Engineer: The target is a DUF1330 domain-containing protein from Gammaproteobacteria: MDVLNQLYPSDSQMDRLKNSPNSGEIHLLNLFKFREQAEYADGRESTLTGREAYDLYGQPMANILKKYGAEVVFYSEITGLILGQVDDLWDSFVIVKYPSRKALLEMTSSEEFKALSIHREAGLAGQLNIETKAP

The starting design is a 90-residue minibinder: SEEEEEFAERIRRKIREFFEERGLPPDLDEMPDDLRAAYLVLVSFVDGLSPPPSEGALRELYRVFAGVDEEYGEFMEEIVEERAEFARRQ

In silico complex, binder last:
């Protein structure tokens, strides 16, 4: 199975969010792959690891999520496979609860998210962001 | 806890007052992007007491704040130390 980690939704993925924003509560499973070393889009020199750079985005985002009714439900490091195989295993994951897709869209349009995104892009090689709903 | 909330409120006020006294805009929308991001990270260190910031993260924040003026770098270090002291008392 081929996996393509990305930094942002494709146009069609974004269209699906925008076309059905009142989804009710969703849980987003984020599977992260970090760069070994930070790579900043503005060309700044950095001695940060990718994970360290990502944390400059992730730490303040925990508080910003609250403005949108969202919260981190669970976070953990991925240490191995008990079952199954992938070519390249993710480094960590977080589950974030949003009251709706609309809340996600509003958060990702915020000035805070935009300002912090340089750190996210510097640290993150890519991710999957998987929408789920409780039964 | 009440103690953590009181600490966070006190430090957020201290940060706001520092910026206002020196003429930087108090509104996040008016800050330059690099400074806004550093400000948001610094506030998050106050709101989350553990784990402590990495040495690399502190160096990066210091670079941004000290780039405005050395006094800003020194202020950032003061806030980080206050957080560390509060965390040790918990």
């Amino acid at each position: 199975m081929d996996v393509l980690n990305q930094l942002y939704p494709s146009d069609s993925q974004m269209d699906r969010l925008k076309n059905s924003p009142n989804s009710g509560e969703i849980h987003l499973l984020n599977l992260f792959k970090f760069r070994e070393q930070a790579e900043y889009a503005d060309g700044r020199e950095s001695t940060l690891t990718g994970r360290e750079a990502y944390d400059l985005y992730g730490q303040p985002m925990a508080n910003i999520l609250k403005k949108y009714g969202a919260e981190v439900v669970f976070y953990s490091e991925i240490t191995g496979l008990i079952l199954g195989q992938v070519d390249d295993l993710w480094d960590s994951f977080v589950i974030v609860k949003y009251p709706s897709r609309k809340a996600l869209l509003e958060m990702t349009s915020s000035e805070e998210f935009k300002a912090l995104s340089i750190h996210r892009e510097a640290g993150l090689a890519g991710q999957l962001n998987i929408e789920t709903k409780a039964p | 806890s009440e103690e953590e909330e009181e600490f966070a409120e006190r430090i957020r006020r201290k940060i706001r007052e520092f910026f206002e006294e020196r003429g930087l805009p108090p509104d996040l929308d008016e800050m330059p992007d690099d400074l806004r991001a550093a400000y948001l990270v610094l506030v998050s260190f106050v709101d989350g007491l553990s784990p402590p910031p990495s040495e690399g993260a502190l160096r990066e924040l210091y670079r941004v704040f000290a780039g405005v003026d050395e006094e800003y770098g020194e202020f950032m270090e003061e806030i980080v130390e206050e957080r560390a002291e509060f965390a040790r008392r918990q």

Where do they meet?

Analyst: Mainly on the target's helical stretches around L56 and P60 and around A115 and L116, beside a loop carrying R44. Binder helix 2 lays L40 and V41 against those helices, while binder D34 and E60 form salt bridges with target R44. Every structure and binding outcome here is a computed prediction, with no assay behind it.

Engineer: Each variant builds on the best design so far, the template. What does G56→N + G67→E do?

Analyst: It is predicted to bind far more weakly, with no reliable placement on the target. Both positions are in binder helix 3, where G56 grazes target L48 and G67 has no regular partner. Asparagine may crowd the contact, but either mutation could be responsible.

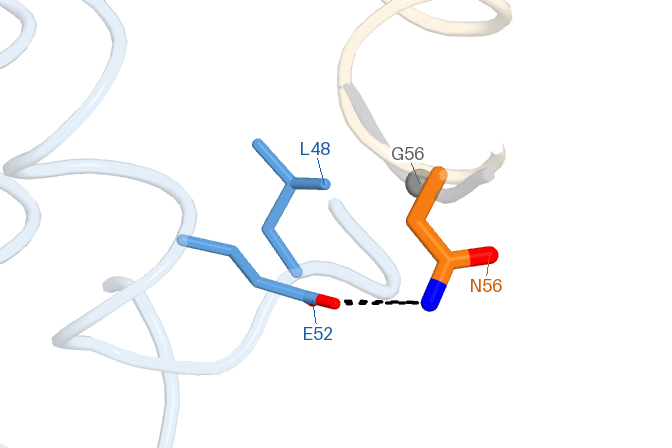
Binder G56→N near target L48 and E52, with the old side chain gray, the new one orange and target residues blue. Each close-up shows one of several predicted models, with close polar atoms joined by dashes; only those that persist from model to model count as bonds in the text.

Engineer: And V64→I + R83→W?

Analyst: The pair is predicted to be harmful. Neither binder V64 in helix 3 nor R83 in helix 4 steadily touches the target, so contacts don't explain why the docking becomes uncertain.

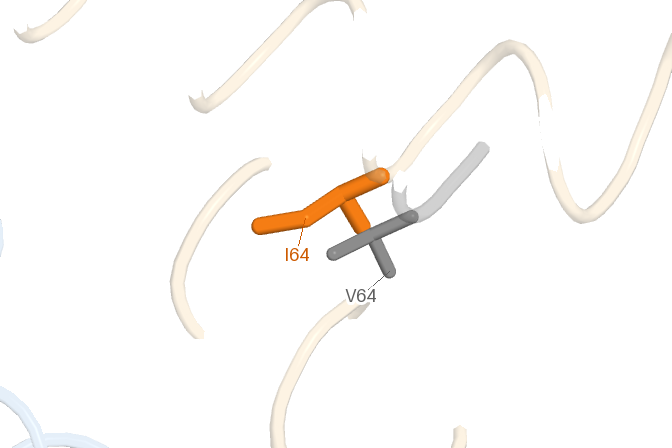
Binder V64→I, with no target residue close enough to draw.

Engineer: What about D47→Y + A57→F?

Analyst: Predicted binding is much weaker, and no convincing complex forms. In the template, binder D47 in helix 2 hydrogen-bonds to target N63, and binder A57 in helix 3 brushes target L48 and L56. Losing that bond could matter, as could forcing a ring into a methyl group's space.

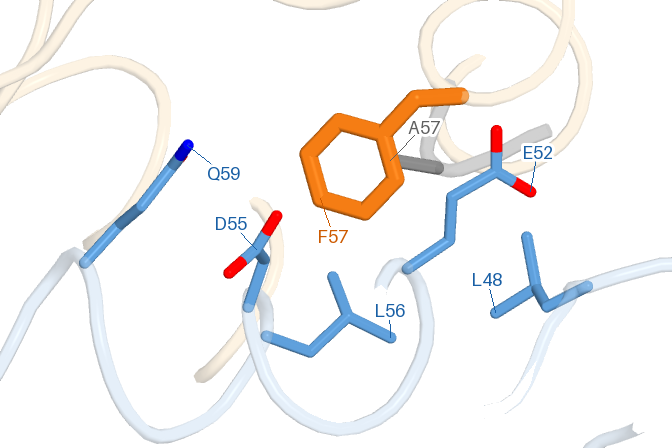
Binder A57→F among target L48, E52, D55, L56 and Q59.

Engineer: How does D47→Y + L49→N fare?

Analyst: It is predicted to bind more tightly and becomes the template. Binder Y47 gives up the bond to target N63, and loop position 49 has no steady contact before or after. Elsewhere, binder D33 comes to rest on target A115, though the contacts don't clearly explain the gain. Since tyrosine is tolerated here, A57→F looks the likelier problem in the previous variant.

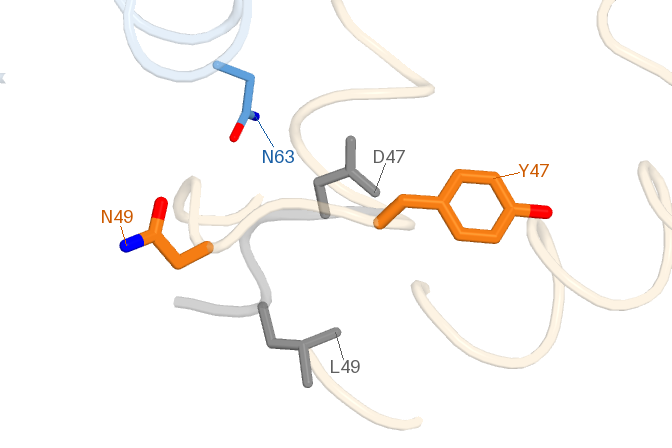
Binder D47→Y + L49→N, shown with target N63.

Engineer: What happens with D33→E + L40→A?

Analyst: This variant is predicted to bind far more weakly, and its position is unresolved. In helix 2, binder D33 touches target A115 near the like-charged E111, and binder L40 nestles against target I64, E112 and L116. Glutamate keeps the charge, while alanine removes much of a hydrophobic contact, plausibly the greater cost.

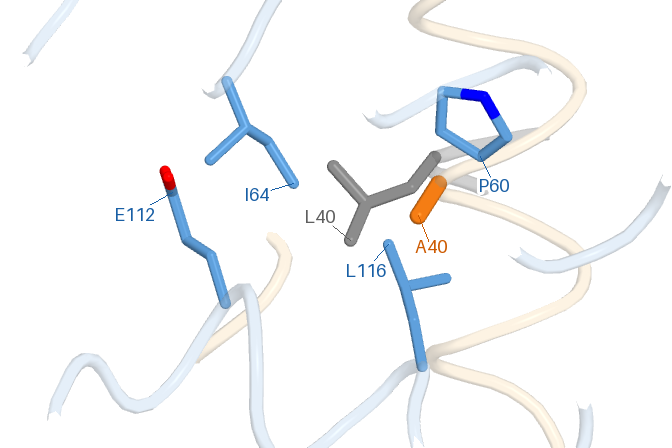
Binder L40→A facing target P60, I64, E112 and L116.

Engineer: And G56→N + V64→T?

Analyst: Together they are predicted to be very harmful, leaving no dependable pose. Binder G56 only skims target L48, and binder V64 has no lasting contact. Both variants containing G56→N fare badly, which suggests little room there, although neither isolates it.

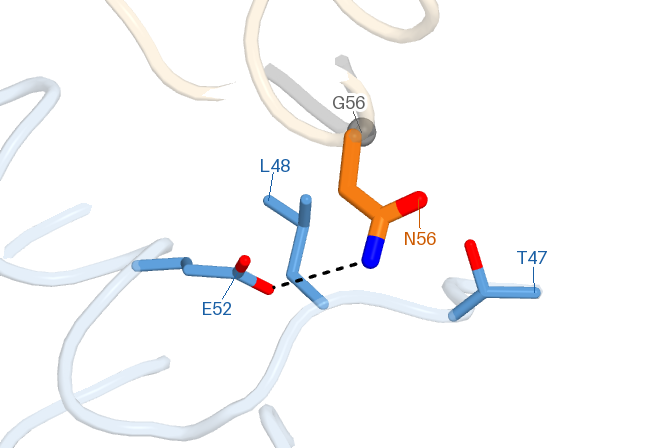
Binder G56→N beside target T47, L48 and E52.

Engineer: What comes of K14→E + P52→L?

Analyst: Tighter binding is predicted, so both mutations carry forward. Binder position 14 in helix 1 and loop position 52 make no steady target contact in either form, but binder E60 now also leans on target L56. Any benefit is probably indirect, perhaps from releasing proline's constraint on the loop.

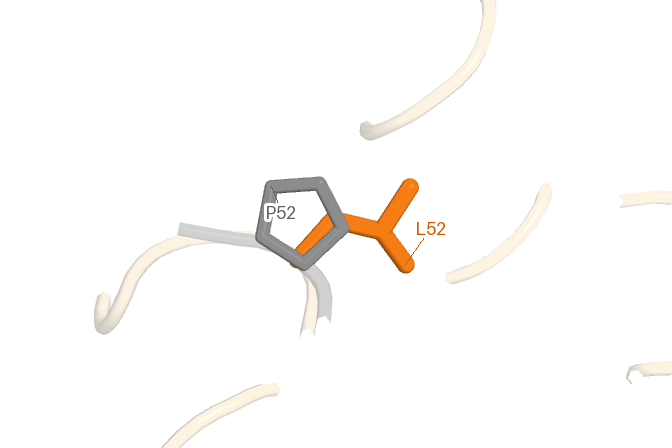
Binder P52→L, with no target residue near enough to show.

Engineer: How about L40→K + E60→V?

Analyst: The variant is predicted to bind much more weakly and finds no clear pose. Binder L40 sits against target E112 and L116, while binder E60 in helix 3 pairs with target R44 and touches L48 and L56. Lysine puts charge on a largely nonpolar contact and valine cannot form the salt bridge, so both may contribute.

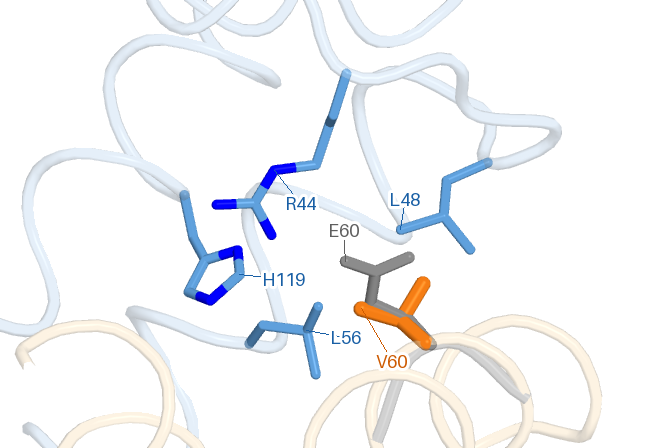
Binder E60→V laid onto the template's pose, with target R44, L48, L56 and H119.

Engineer: What does D33→W + S44→F do?

Analyst: It is predicted to be strongly harmful. Along helix 2, binder D33 meets target A115 and binder S44 meets target P60. With aromatics at both positions the placement is unreliable, possibly because their bulk holds the helix away.

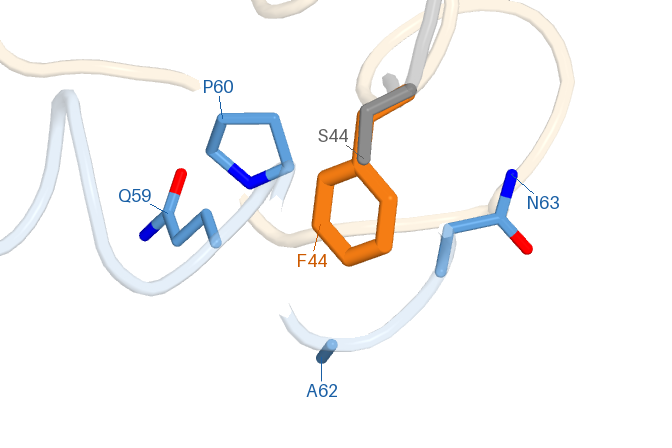
Binder S44→F near target Q59, P60, A62 and N63.

Engineer: And D33→E + V41→I?

Analyst: This one is predicted to bind more weakly. Binder residue 33 still touches target A115, and binder residue 41 still touches target L56 and P60, but binder A37 loses target L116. The slightly larger side chains may disturb how helix 2 sits.

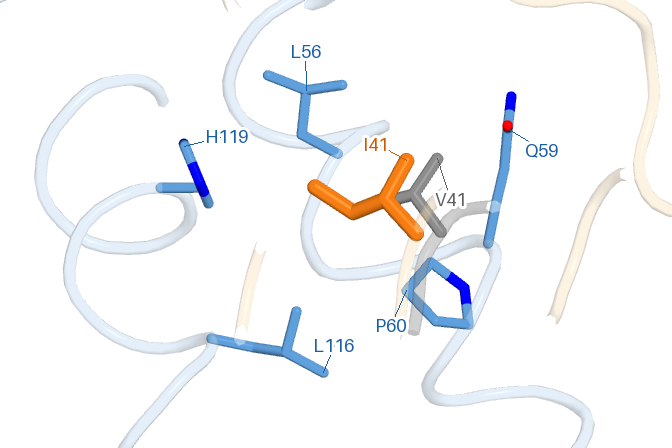
Binder V41→I with target L56, Q59, P60, L116 and H119.

Engineer: What about D34→Y + A37→L?

Analyst: Predicted binding falls sharply, with no trustworthy arrangement. Tyrosine removes the charge that pairs binder D34 with target R44, and leucine adds bulk where binder A37 brings helix 2 against target L116. Either could unseat the helix.

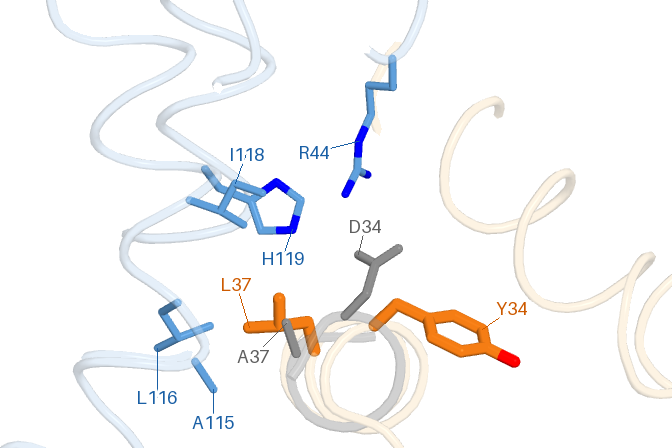
Binder D34→Y + A37→L with target R44, A115, L116, I118 and H119.

Engineer: How does P51→N + E60→K turn out?

Analyst: It is predicted to bind far more weakly, and the complex is ill defined. Binder P51, in a loop, normally rests on target Q59. Reversing the charge of binder E60 probably turns attraction to target R44 into repulsion, though losing the proline may also count.

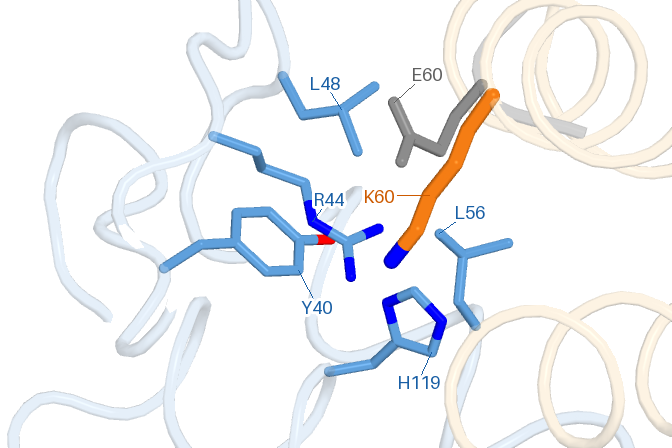
Binder E60→K laid onto the template's pose, with target Y40, R44, L48, L56 and H119.

Engineer: And R36→A + L40→F?

Analyst: That combination is predicted to be very harmful and yields no credible docking. Binder R36 in helix 2 has a salt bridge to target E111 and lies on A115, while binder L40 fits against target E112 and L116. Alanine cannot keep the bridge, and phenylalanine, although hydrophobic, may fit poorly in leucine's place.

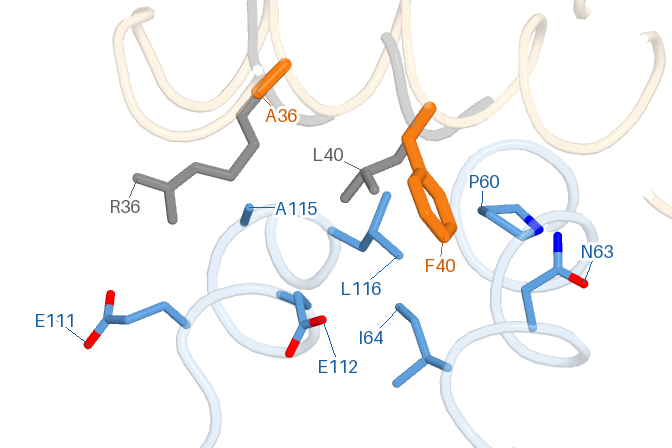
Binder R36→A + L40→F with target residues including E111, E112, A115 and L116.

Engineer: What happens with A37→F + L40→E + V41→H?

Analyst: Much weaker binding is predicted, without a settled pose. These binder residues form helix 2's nonpolar face, together covering target L56, P60, E112 and L116. A bulky ring, an acid beside target E112 and a polar histidine could each disrupt it.

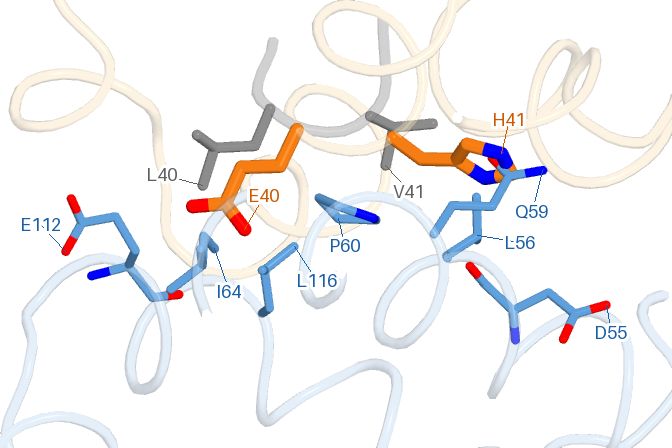
Binder L40→E + V41→H laid onto the template's pose, with target residues including L56, P60, E112 and L116.

Engineer: How about D33→M + V41→I + A57→L?

Analyst: It is predicted to bind more weakly, although each new side chain reaches further. Binder M33 adds target E112 and L116, binder I41 adds target Q59, and binder L57 adds target D55. The pose shifts, bringing binder A37 and L40 onto target P60 and breaking the salt bridges from binder D34 and R36 to target R44 and E111. The added packing apparently fails to compensate.

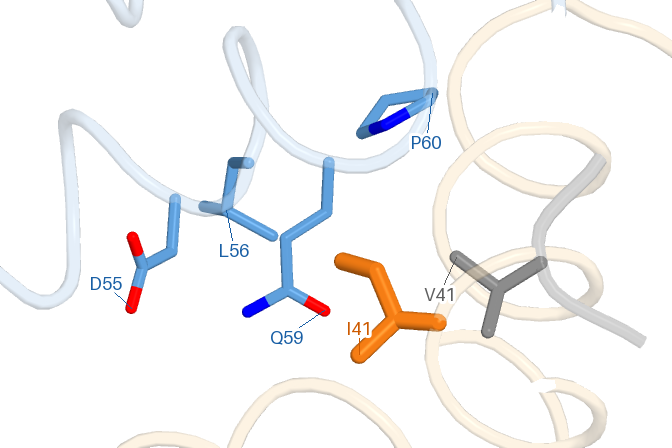
Binder V41→I, with the old binder laid onto the new pose, beside target D55, L56, Q59 and P60.

Engineer: And D29→E + V41→I?

Analyst: This pair is predicted to be helpful and enters the template. Binder loop position 29 has no steady contact either way, while binder I41 trades valine's packing against target L56 and P60 for light touches on those, L116 and H119. Binder A37 gains target A115 and binder E60 gains target H119, but polar links to target E111, Q59 and E52 go. V41→I also appears in losing variants, so its effect may depend on its partners, or D29→E may supply the benefit.

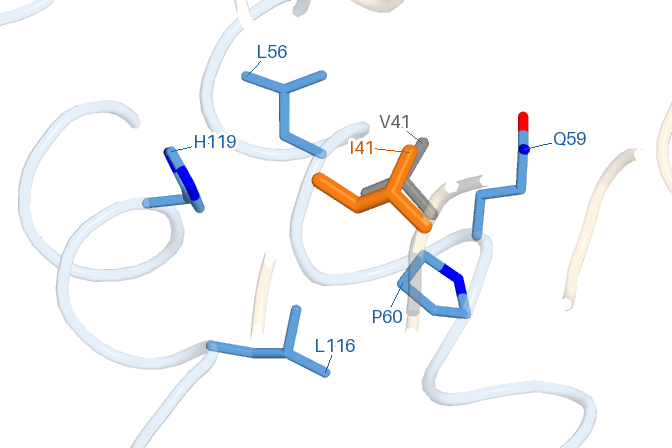
Binder V41→I among target L56, Q59, P60, L116 and H119.

Engineer: What does D33→I + I79→K do?

Analyst: The variant is predicted to bind more tightly and takes over as template. Binder I33 keeps the contact with target A115 without placing an acid near target E111, which plausibly helps. Binder position 79, in helix 4, has no steady contact before or after, but may contribute indirectly. The pose shifts, settling binder I41 against target L116 and H119, while binder E60 loses its bridge to target R44.

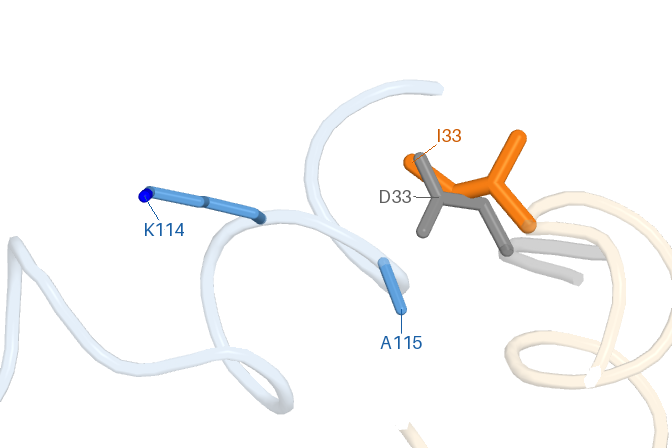
Binder D33→I beside target K114 and A115.

Engineer: What about R36→A + I41→V + A87→E?

Analyst: These are predicted to be helpful together, and all are kept. Binder A36 only grazes target A115, giving up arginine's bridge to target E111. Binder V41 retains target L56 and H119 but not L116, and binder position 87 in helix 4 stays without a partner.

Binder L28, I33 and D34 gain packing against target E111, I118 and D42 respectively, perhaps offsetting further lost links to target R44 and E52. Since R36→A is tolerated here, L40→F is the likelier cause of their earlier joint result, though the template has changed.

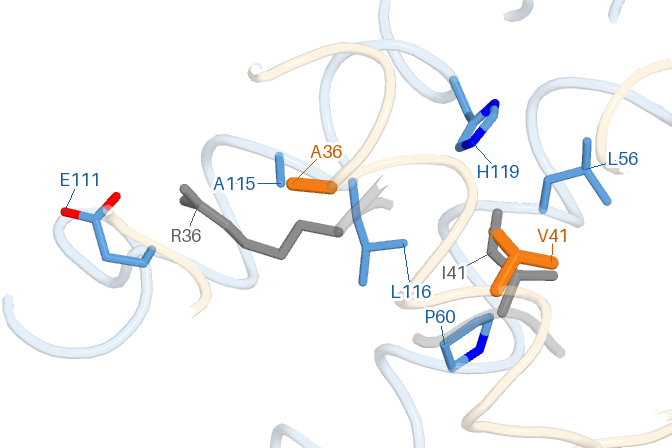
Binder R36→A + I41→V with target L56, P60, E111, A115, L116 and H119.

Engineer: Which design is best overall?

Analyst: That last variant, which has a confidently modelled interface and is predicted to bind far more tightly than the start. It carries K14→E + D29→E + D33→I + R36→A + D47→Y + L49→N + P52→L + I79→K + A87→E, with valine restored at 41.

Its sequence is: SEEEEEFAERIRREIREFFEERGLPPDLEEMPIDLAAAYLVLVSFVYGNSPLPSEGALRELYRVFAGVDEEYGEFMEEKVEERAEFERRQ

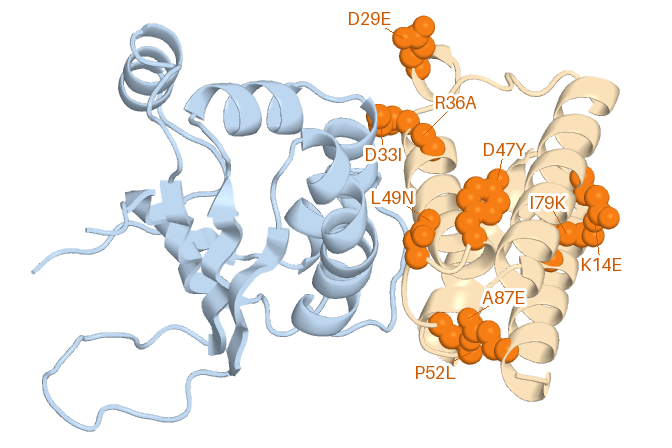
The final complex, with the target pale blue, the binder pale orange and side chains that differ from the start as orange spheres.

Engineer: So what does this target want from a binder?

Analyst: The predictions favor a helix with a compact, mostly aliphatic face. Binder I33 covers target K114, A115 and I118, and binder A37 fits against target I118 and H119. Binder L40 meets target E112 and L116, binder V41 meets target L56 and H119, and the small binder S44 lies on target P60.

Around that core, binder N49 touches target N63, binder S50 and P51 touch target Q59, and binder A57 rests on target L48 and L56. Binder E60 hydrogen-bonds to target S46 and T47, so glutamate seems to suit that position even though the salt bridges to target R44 appear dispensable.

Because the mutations come in groups, rules for single positions remain inferences. The predictions favor keeping the binder's leucine at 40 and glutamate at 60, with isoleucine at 33 and valine or isoleucine at 41. They disfavor larger side chains at 37, 44, 56 and 57, and charge in the middle of the nonpolar face.